Mutating a minibinder against a sugar phosphate isomerase

The starting design is a helical minibinder of 91 residues, and its target is a sugar phosphate isomerase from Bacilli. All structures and binding outcomes here are computed, and none has been tested by experiment.

Target sequence: MKIAVIQASTQISKNELIFEETKRAVARHGYEVLNFGVTVEESELSYIQVSIAVGLLLNSGAVDFVVTGCSSGVGMSIACNTLPNVISGYLPTPTDAFLFGRINNGNCASLPLGLNFGWAGELNLRFTLEKLFEEPFNTGYPEESAERKKRDAELFKAIKSFSHHGIVEILSQLDGAVINPVLQKQDLVEFLLRNGTNTDISNYLIEQTKHLNYGR

Starting design: SEAEELKKADPNSAENHVALVEYYAEEGDDEKLAEAAADYFDTFGDDGDAQKVLRAQMVSYMRTGDEDQLMATAERYAEVTGDDSFAELLN

Co-folded model of the target and the binder:
Amino acid sequence: MKIAVIQASTQISKNELIFEETKRAVARHGYEVLNFGVTVEESELSYIQVSIAVGLLLNSGAVDFVVTGCSSGVGMSIACNTLPNVISGYLPTPTDAFLFGRINNGNCASLPLGLNFGWAGELNLRFTLEKLFEEPFNTGYPEESAERKKRDAELFKAIKSFSHHGIVEILSQLDGAVINPVLQKQDLVEFLLRNGTNTDISNYLIEQTKHLNYGR
Amino acid sequence: SEAEELKKADPNSAENHVALVEYYAEEGDDEKLAEAAADYFDTFGDDGDAQKVLRAQMVSYMRTGDEDQLMATAERYAEVTGDDSFAELLN
Repeated sequence: MKIAVIQASTQISKNELIFEETKRAVARHGYEVLNFGVTVEESELSYIQVSIAVGLLLNSGAVDFVVTGCSSGVGMSIACNTLPNVISGYLPTPTDAFLFGRINNGNCASLPLGLNFGWAGELNLRFTLEKLFEEPFNTGYPEESAERKKRDAELFKAIKSFSHHGIVEILSQLDGAVINPVLQKQDLVEFLLRNGTNTDISNYLIEQTKHLNYGR
Repeated sequence: SEAEELKKADPNSAENHVALVEYYAEEGDDEKLAEAAADYFDTFGDDGDAQKVLRAQMVSYMRTGDEDQLMATAERYAEVTGDDSFAELLN
């Protein structure tokens, strides 16, 4: 499993913590964890623009899961869920994270990185990420309802697959002032071009980078 | 780095070569990426995950603005994979 870490710009100070705790939570599984920031140089990216990066990461097939968040975690979760093939959970506690992994079988975790992140907030974050990845995804809960929950997760994924416009169509309709700062995130675009399996996304990125003059 | 140590420990592993190419791509080290890619092709030719190495080279040439090598690499990618979408788009 490949896991990307990318949080909203309002919580740049939490980036290293999220990245290290995600690596810690999955170390025994041998999952790869990649850090996309955002960084202090990227502080102008809105949580909407970060959610577009999440959508690209997941729709490209370059990663299997994204750990994200914003100050509350709610706005990021909502924004991510507007995109095709993204199933984001708002995960404020370890119990929420455990149930999300077993029942909802999503691919994006939105963490509250400011709100209720007081004394011992780093422990709550640690335990949340531990419980998210501790057991296999899509096993159901409780045991007596496990098969029904797995069926419901499959049905939700099926509905998701035809309830949205395609991601390239969505991005092509955005104002350049919205999409261009995302496309100028060089570490993201280069990673997607190297590792993506979605030809539509790769072609979109190549065509758009011809007009951006980055790498200068 | 771990990728460099792994490739040094087992230089006949295609997976270790690809991991090293990816490491240099992530570091933005175009010179070491070119060396690692050449070593991959000298060892494995177009076998294994050659398409992953070619994609990393294309991104490197896009970064450096080497349009001739970018097009040549996209054409080689089409020969290896049967996917000419990059070559057509760049033409």

The binder rests against helices near the target's C-terminus. From binder helix 2, E22 forms a salt bridge with target R194 and a hydrogen bond to N195, while A25 packs against R194. Helix 4 lays R55, A56, V59, M62 and R63 along target E190 to G196. From helix 6, F86, L89 and L90 gather around target I206. Each trial mutates the parent sequence, meaning the best design so far, and is judged against it.

Trial 1. Think of R to H at position 55, with F to W at position 86, as a large predicted downgrade to binding. In the parent, R55 hydrogen bonds to target S202 and the backbone of L193 and G196, while F86 packs against S202 and I206. The variant cannot be placed reliably on the target. Histidine is probably too short to replace arginine's bonds, though the paired mutations cannot be judged separately.

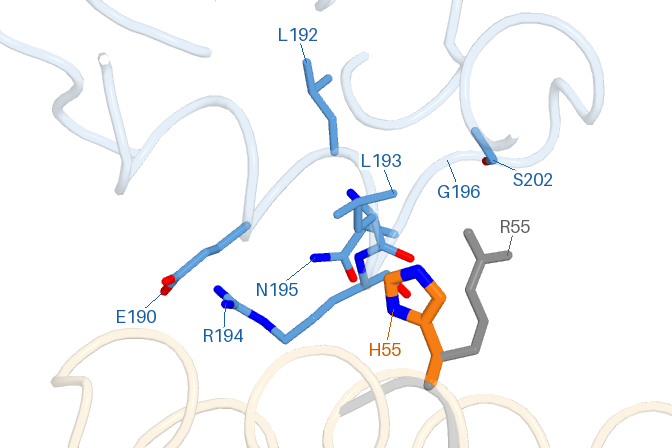
R to H at position 55, overlaid on the parent's pose near target L193, R194, G196 and S202, with the old side chain gray, the new one orange and target residues blue. Here and below, any dashes link polar atoms that lie close in one sampled model; a bond that most other predictions lack is treated as absent in the text.

Trial 2. Following E to T at position 22 and S to R at position 85, the binder is predicted to bind much less tightly. R85, in helix 6, packs against and hydrogen bonds to target T199, which serine only grazed. T22, however, is short and uncharged, and it loses glutamate's links to R194 and N195. That loss plausibly outweighs the new contact, although arginine may carry its own cost.

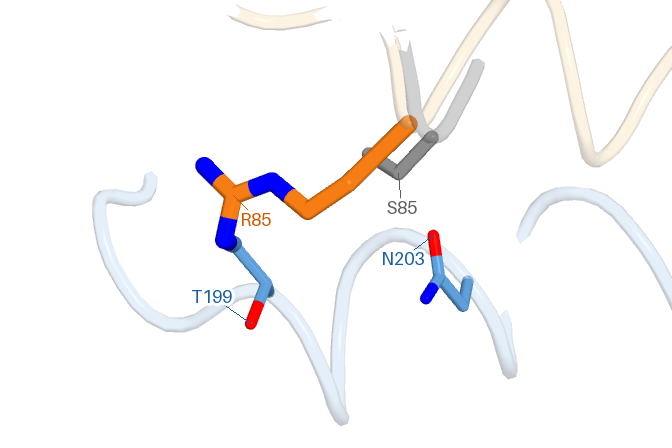
S to R at position 85, with target T199 and N203.

Trial 3. With A to P at position 25, the binder is expected to bind less tightly. Proline still packs against target R194, but nearby binder E22 loses its hold on R194 and N195. Proline lacks the backbone NH that a helix uses for hydrogen bonding, so it may distort helix 2. The parent stays unchanged.

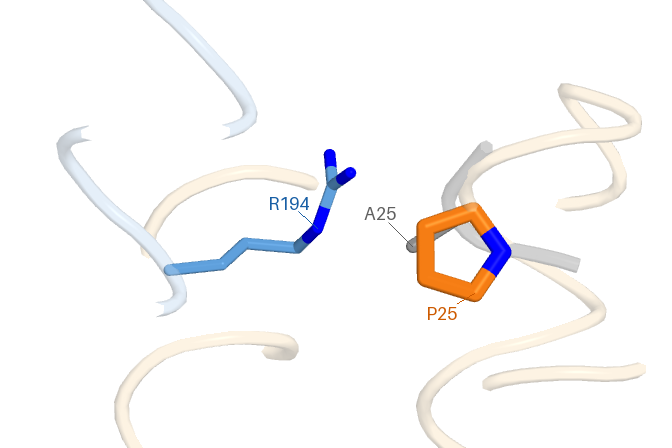
A to P at position 25, with target R194.

Trial 4. Swap S to A at position 85 and the binder ends up weaker in the prediction. Serine lightly brushes target T199 and N203, whereas alanine makes no lasting contact. Some way off, binder E22 loses its packing on R194 and its bond to N195. The hydroxyl may help seat the binder, but such faint local contacts explain little.

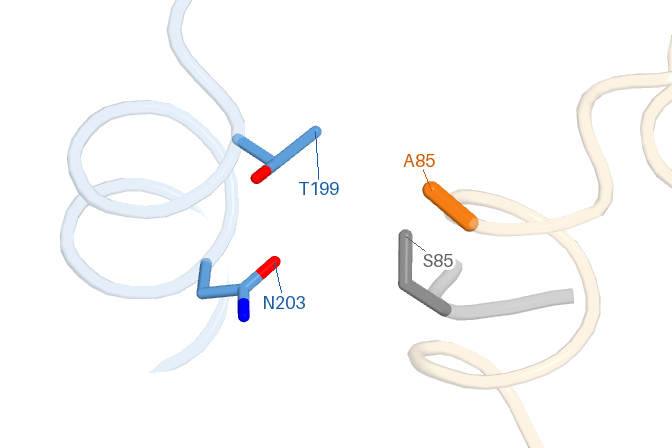
S to A at position 85, with target T199 and N203.

Trial 5. Think of R to K at position 55, with M to V at position 62, as a steep downgrade to predicted binding. No dependable binding arrangement emerges. Lysine keeps the positive charge but lacks arginine's broad, flat array of hydrogen bond donors. Valine is shorter than the methionine that packs against target L193, and less suited to a helix. Either change could be responsible.

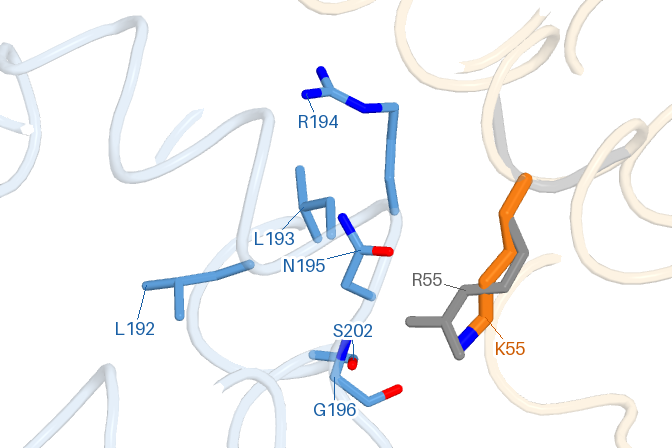
R to K at position 55, overlaid on the parent's pose near target L192 to G196 and S202.

Trial 6. Following E to D at position 22 and M to Q at position 62, modelled binding is far weaker. Aspartate keeps the negative charge but is one carbon shorter, and it no longer engages target R194 or N195. Polar Q62 only skims L193 and residues further along, including K210 and Y214. Reach may matter as much as charge at position 22, though the lost methionine packing could also contribute.

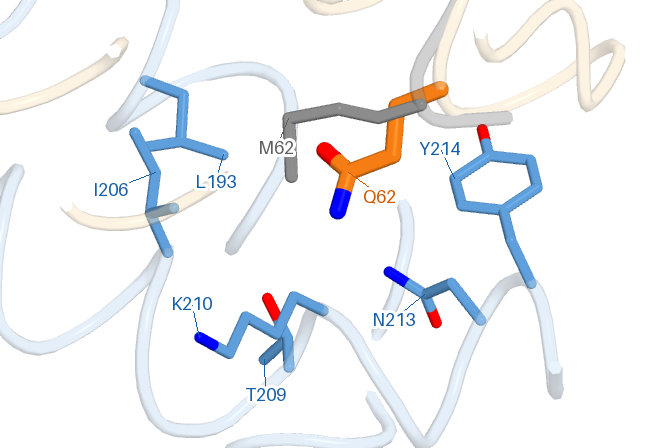
M to Q at position 62, with target L193, I206, T209, K210, N213 and Y214.

Trial 7. With R to I at position 55 and S to N at position 85, the binder is expected to bind much less tightly. The model cannot settle on a placement. Isoleucine's side chain can donate none of the hydrogen bonds that R55 offers the target. Every replacement of R55 has now fared badly, which points to the arginine, although each came with a second mutation.

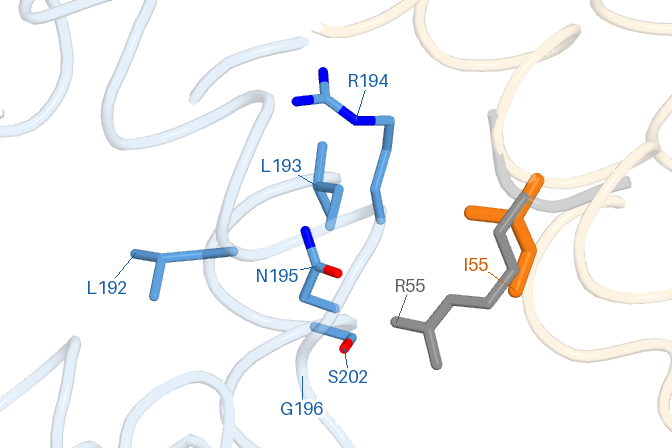
R to I at position 55, overlaid on the parent's pose near target L192 to G196 and S202.

Trial 8. Swap L to F at position 89 and the binder ends up with about the parent's predicted affinity. The ring still packs against target N203 and I206, but leucine's contact with E207 and its backbone hydrogen bond to K210 disappear. Binder S85 gains packing on T199, while E22 loses some of its contacts. Gains and losses may cancel, and leucine stays.

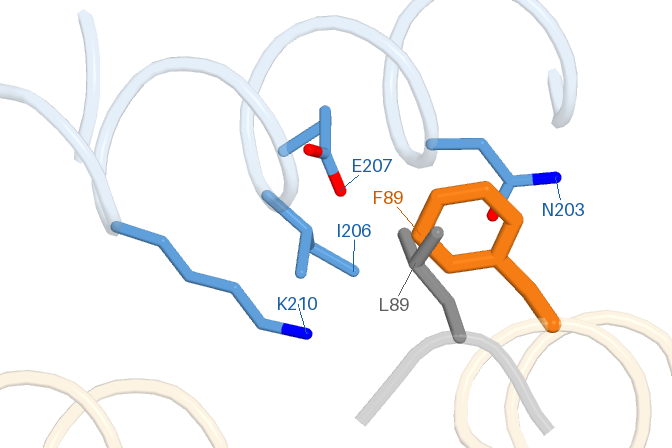
L to F at position 89, with target N203, I206, E207 and K210.

Trial 9. Think of S to D at position 85, with F to Q at position 86, as a major downgrade to computed binding. The variant has no trustworthy position on the target. Glutamine replaces the ring that covers target I206 with a polar group, and aspartate adds a charge beside it. A loss of hydrophobic packing is a likely cause, but neither mutation is tested alone.

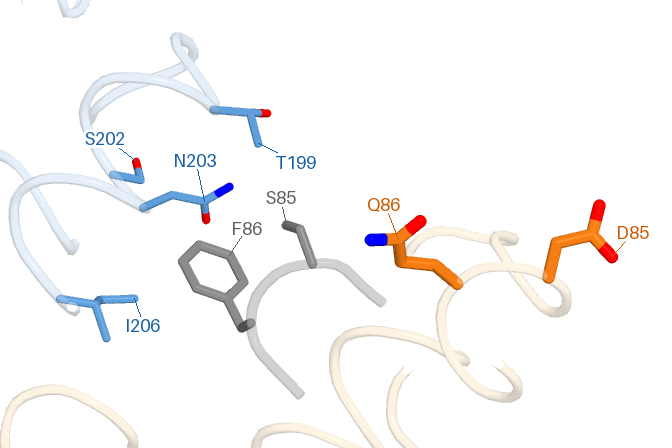
S to D at position 85 and F to Q at position 86, overlaid on the parent's pose near target T199, S202, N203 and I206.

Trial 10. Following L to I at position 89, the binder is predicted to bind more tightly. Isoleucine keeps leucine's packing against target N203, I206 and E207, along with the backbone bond to K210. The contacts therefore do not explain the gain, though the different branching may fit this surface more closely. I89 joins the parent sequence.

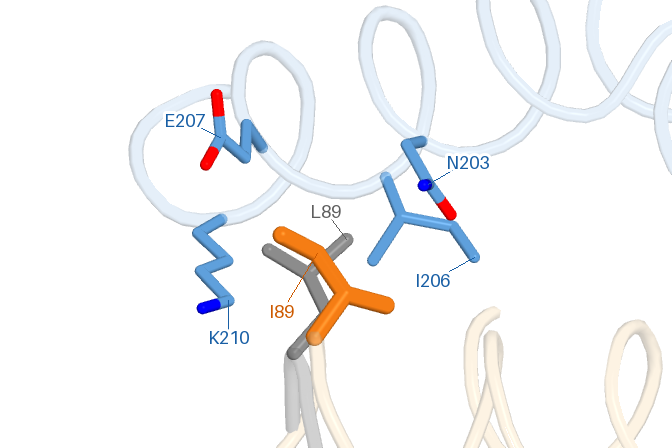
L to I at position 89, with target N203, I206, E207 and K210.

Trial 11. With R to G at position 63 and F to W at position 86, the binder is expected to bind more tightly. Glycine gives up the salt bridge to target E190, but binder D30 now forms one with R216, the target's last residue, and binder T64 packs against R216 too. Removing a bulky positive side chain may let that arginine approach. Meanwhile, the larger W86 ring trades contact with S202 for hydrophobic L193 and keeps I206. The credit cannot be divided, and both mutations are carried forward. Since W86 is acceptable here, H55 looks the likelier problem in trial 1.

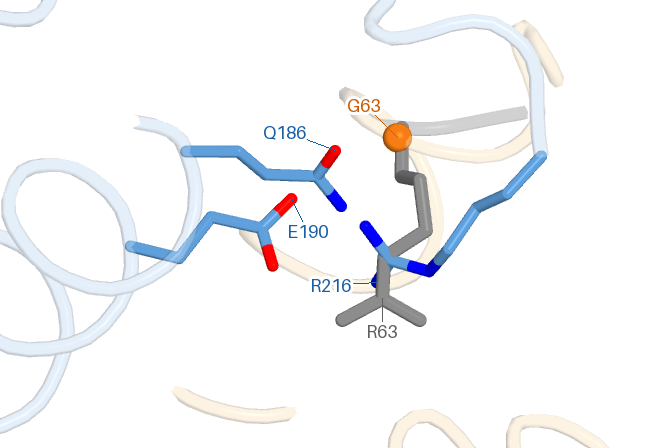
R to G at position 63, with target Q186, E190 and R216.

Trial 12. Swap F to L at position 41 and the binder ends up with weaker modelled binding. Neither side chain at this helix 3 position stays in contact with the target. Even so, binder E22 loses its bonds to R194 and N195, and binder E26 pairs with R194 instead. The smaller residue may alter the binder's internal packing and shift helix 2. F41 is retained.

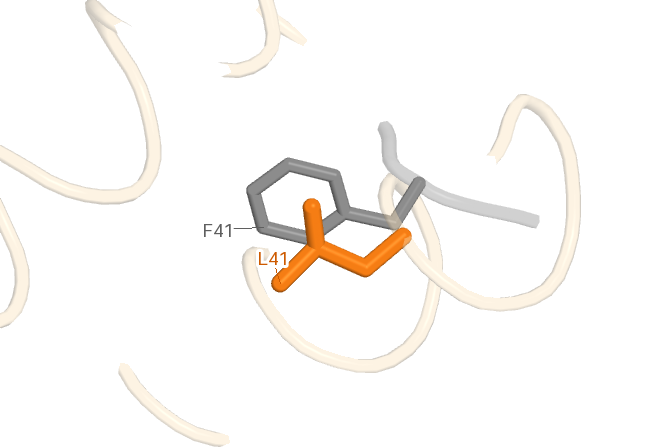
F to L at position 41, with no target residue close enough to draw.

Trial 13. Think of D to P at position 30, with W to E at position 86, as a severe predicted downgrade. No convincing complex forms in the model. Proline cannot make aspartate's salt bridge to target R216 and may disturb helix 3. Glutamate puts a charge where tryptophan covers L193 and I206. As in trial 9, a polar residue at position 86 accompanies a large loss, again with a second mutation present.

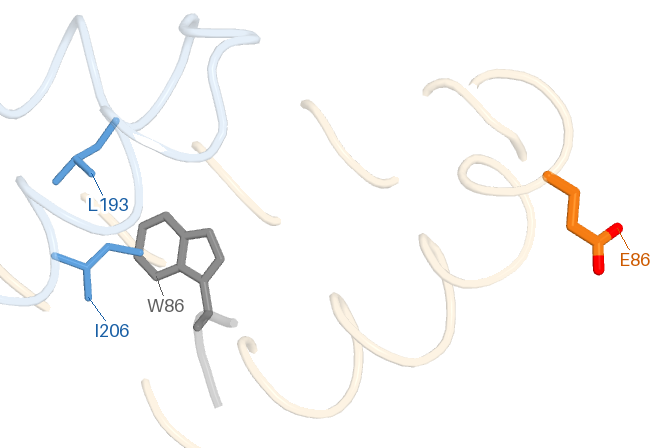
W to E at position 86, overlaid on the parent's pose near target L193 and I206.

Trial 14. Following E to R at position 26 and G to Y at position 48, the binder is predicted to bind more tightly. E26 lies near target E32, a like charge. R26 removes that pairing, packs against L34 and F36, and hydrogen bonds to the backbone of N35, although it sits near positive R194. Binder W86 also picks up contact with S202. Position 48, in a loop, makes no stable target contact before or after. R26 is thus the likelier source of the gain, but an indirect role for Y48 remains possible. Both enter the parent sequence.

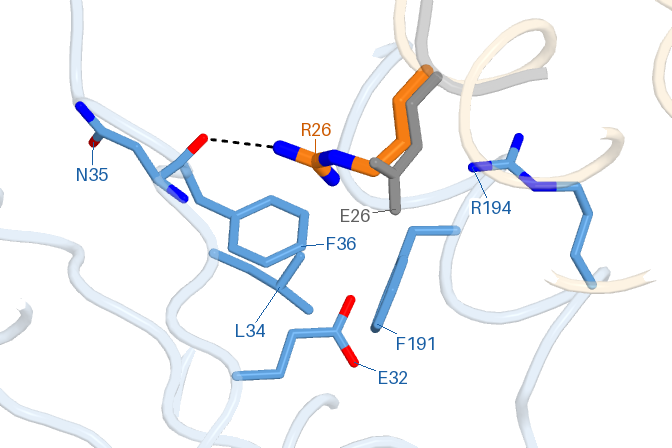
E to R at position 26, with target E32, L34, N35, F36, F191 and R194.

Trial 15. With E to L at position 22 and D to Q at position 30, the binder is expected to bind far less tightly. Both mutations remove a negative charge that pairs with a target arginine. L22 merely grazes R194 and N195, and Q30 scarcely reaches R216. Binder S85 and W86 also lose contacts with N203 and S202, and renewed packing of M62 against L193 apparently cannot compensate. The parent is kept.

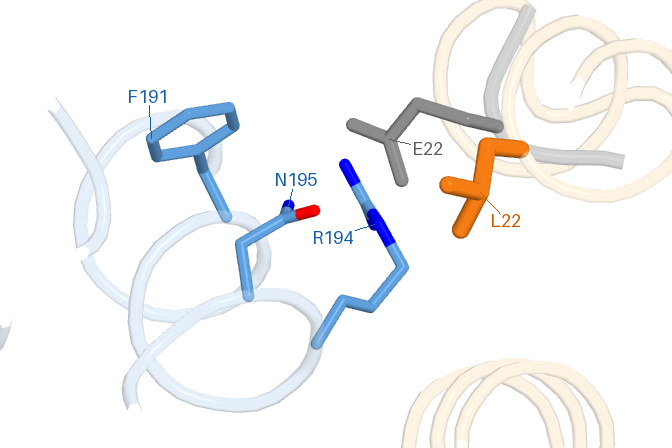
E to L at position 22, with target F191, R194 and N195.

The best design overall comes from trial 14. It carries R26, Y48, G63, W86 and I89, has a confidently modelled interface, and is predicted to bind far better than the starting design.

Final design: SEAEELKKADPNSAENHVALVEYYAREGDDEKLAEAAADYFDTFGDDYDAQKVLRAQMVSYMGTGDEDQLMATAERYAEVTGDDSWAEILN

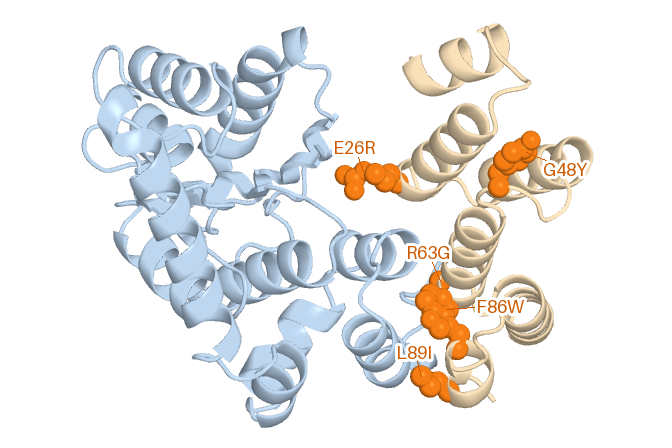
The final complex, with the target pale blue, the binder pale orange and the side chains that differ from the start as orange spheres.

The predictions favor a binder that surrounds target R194, with glutamate at position 22 for the salt bridge and A25, A56 and V59 for packing. They favor arginine at position 55, bonding to the backbone of target G196, and at position 26, reaching L34 to F36. Target R216 appears to suit aspartate at position 30, with T64 alongside and little bulk at position 63. The patch around target L193 and I206 suits hydrophobic side chains: tryptophan at 86, isoleucine at 89 and leucine at 90. Serine at 85 adds a hydrogen bond to N203.

The same predictions argue against shortening or neutralizing E22, replacing R55, or making position 86 polar, though these lessons rest on paired mutations. Single mutations caution against proline at 25, alanine at 85 and leucine at 41, a position that matters in the model even without a steady contact with the target.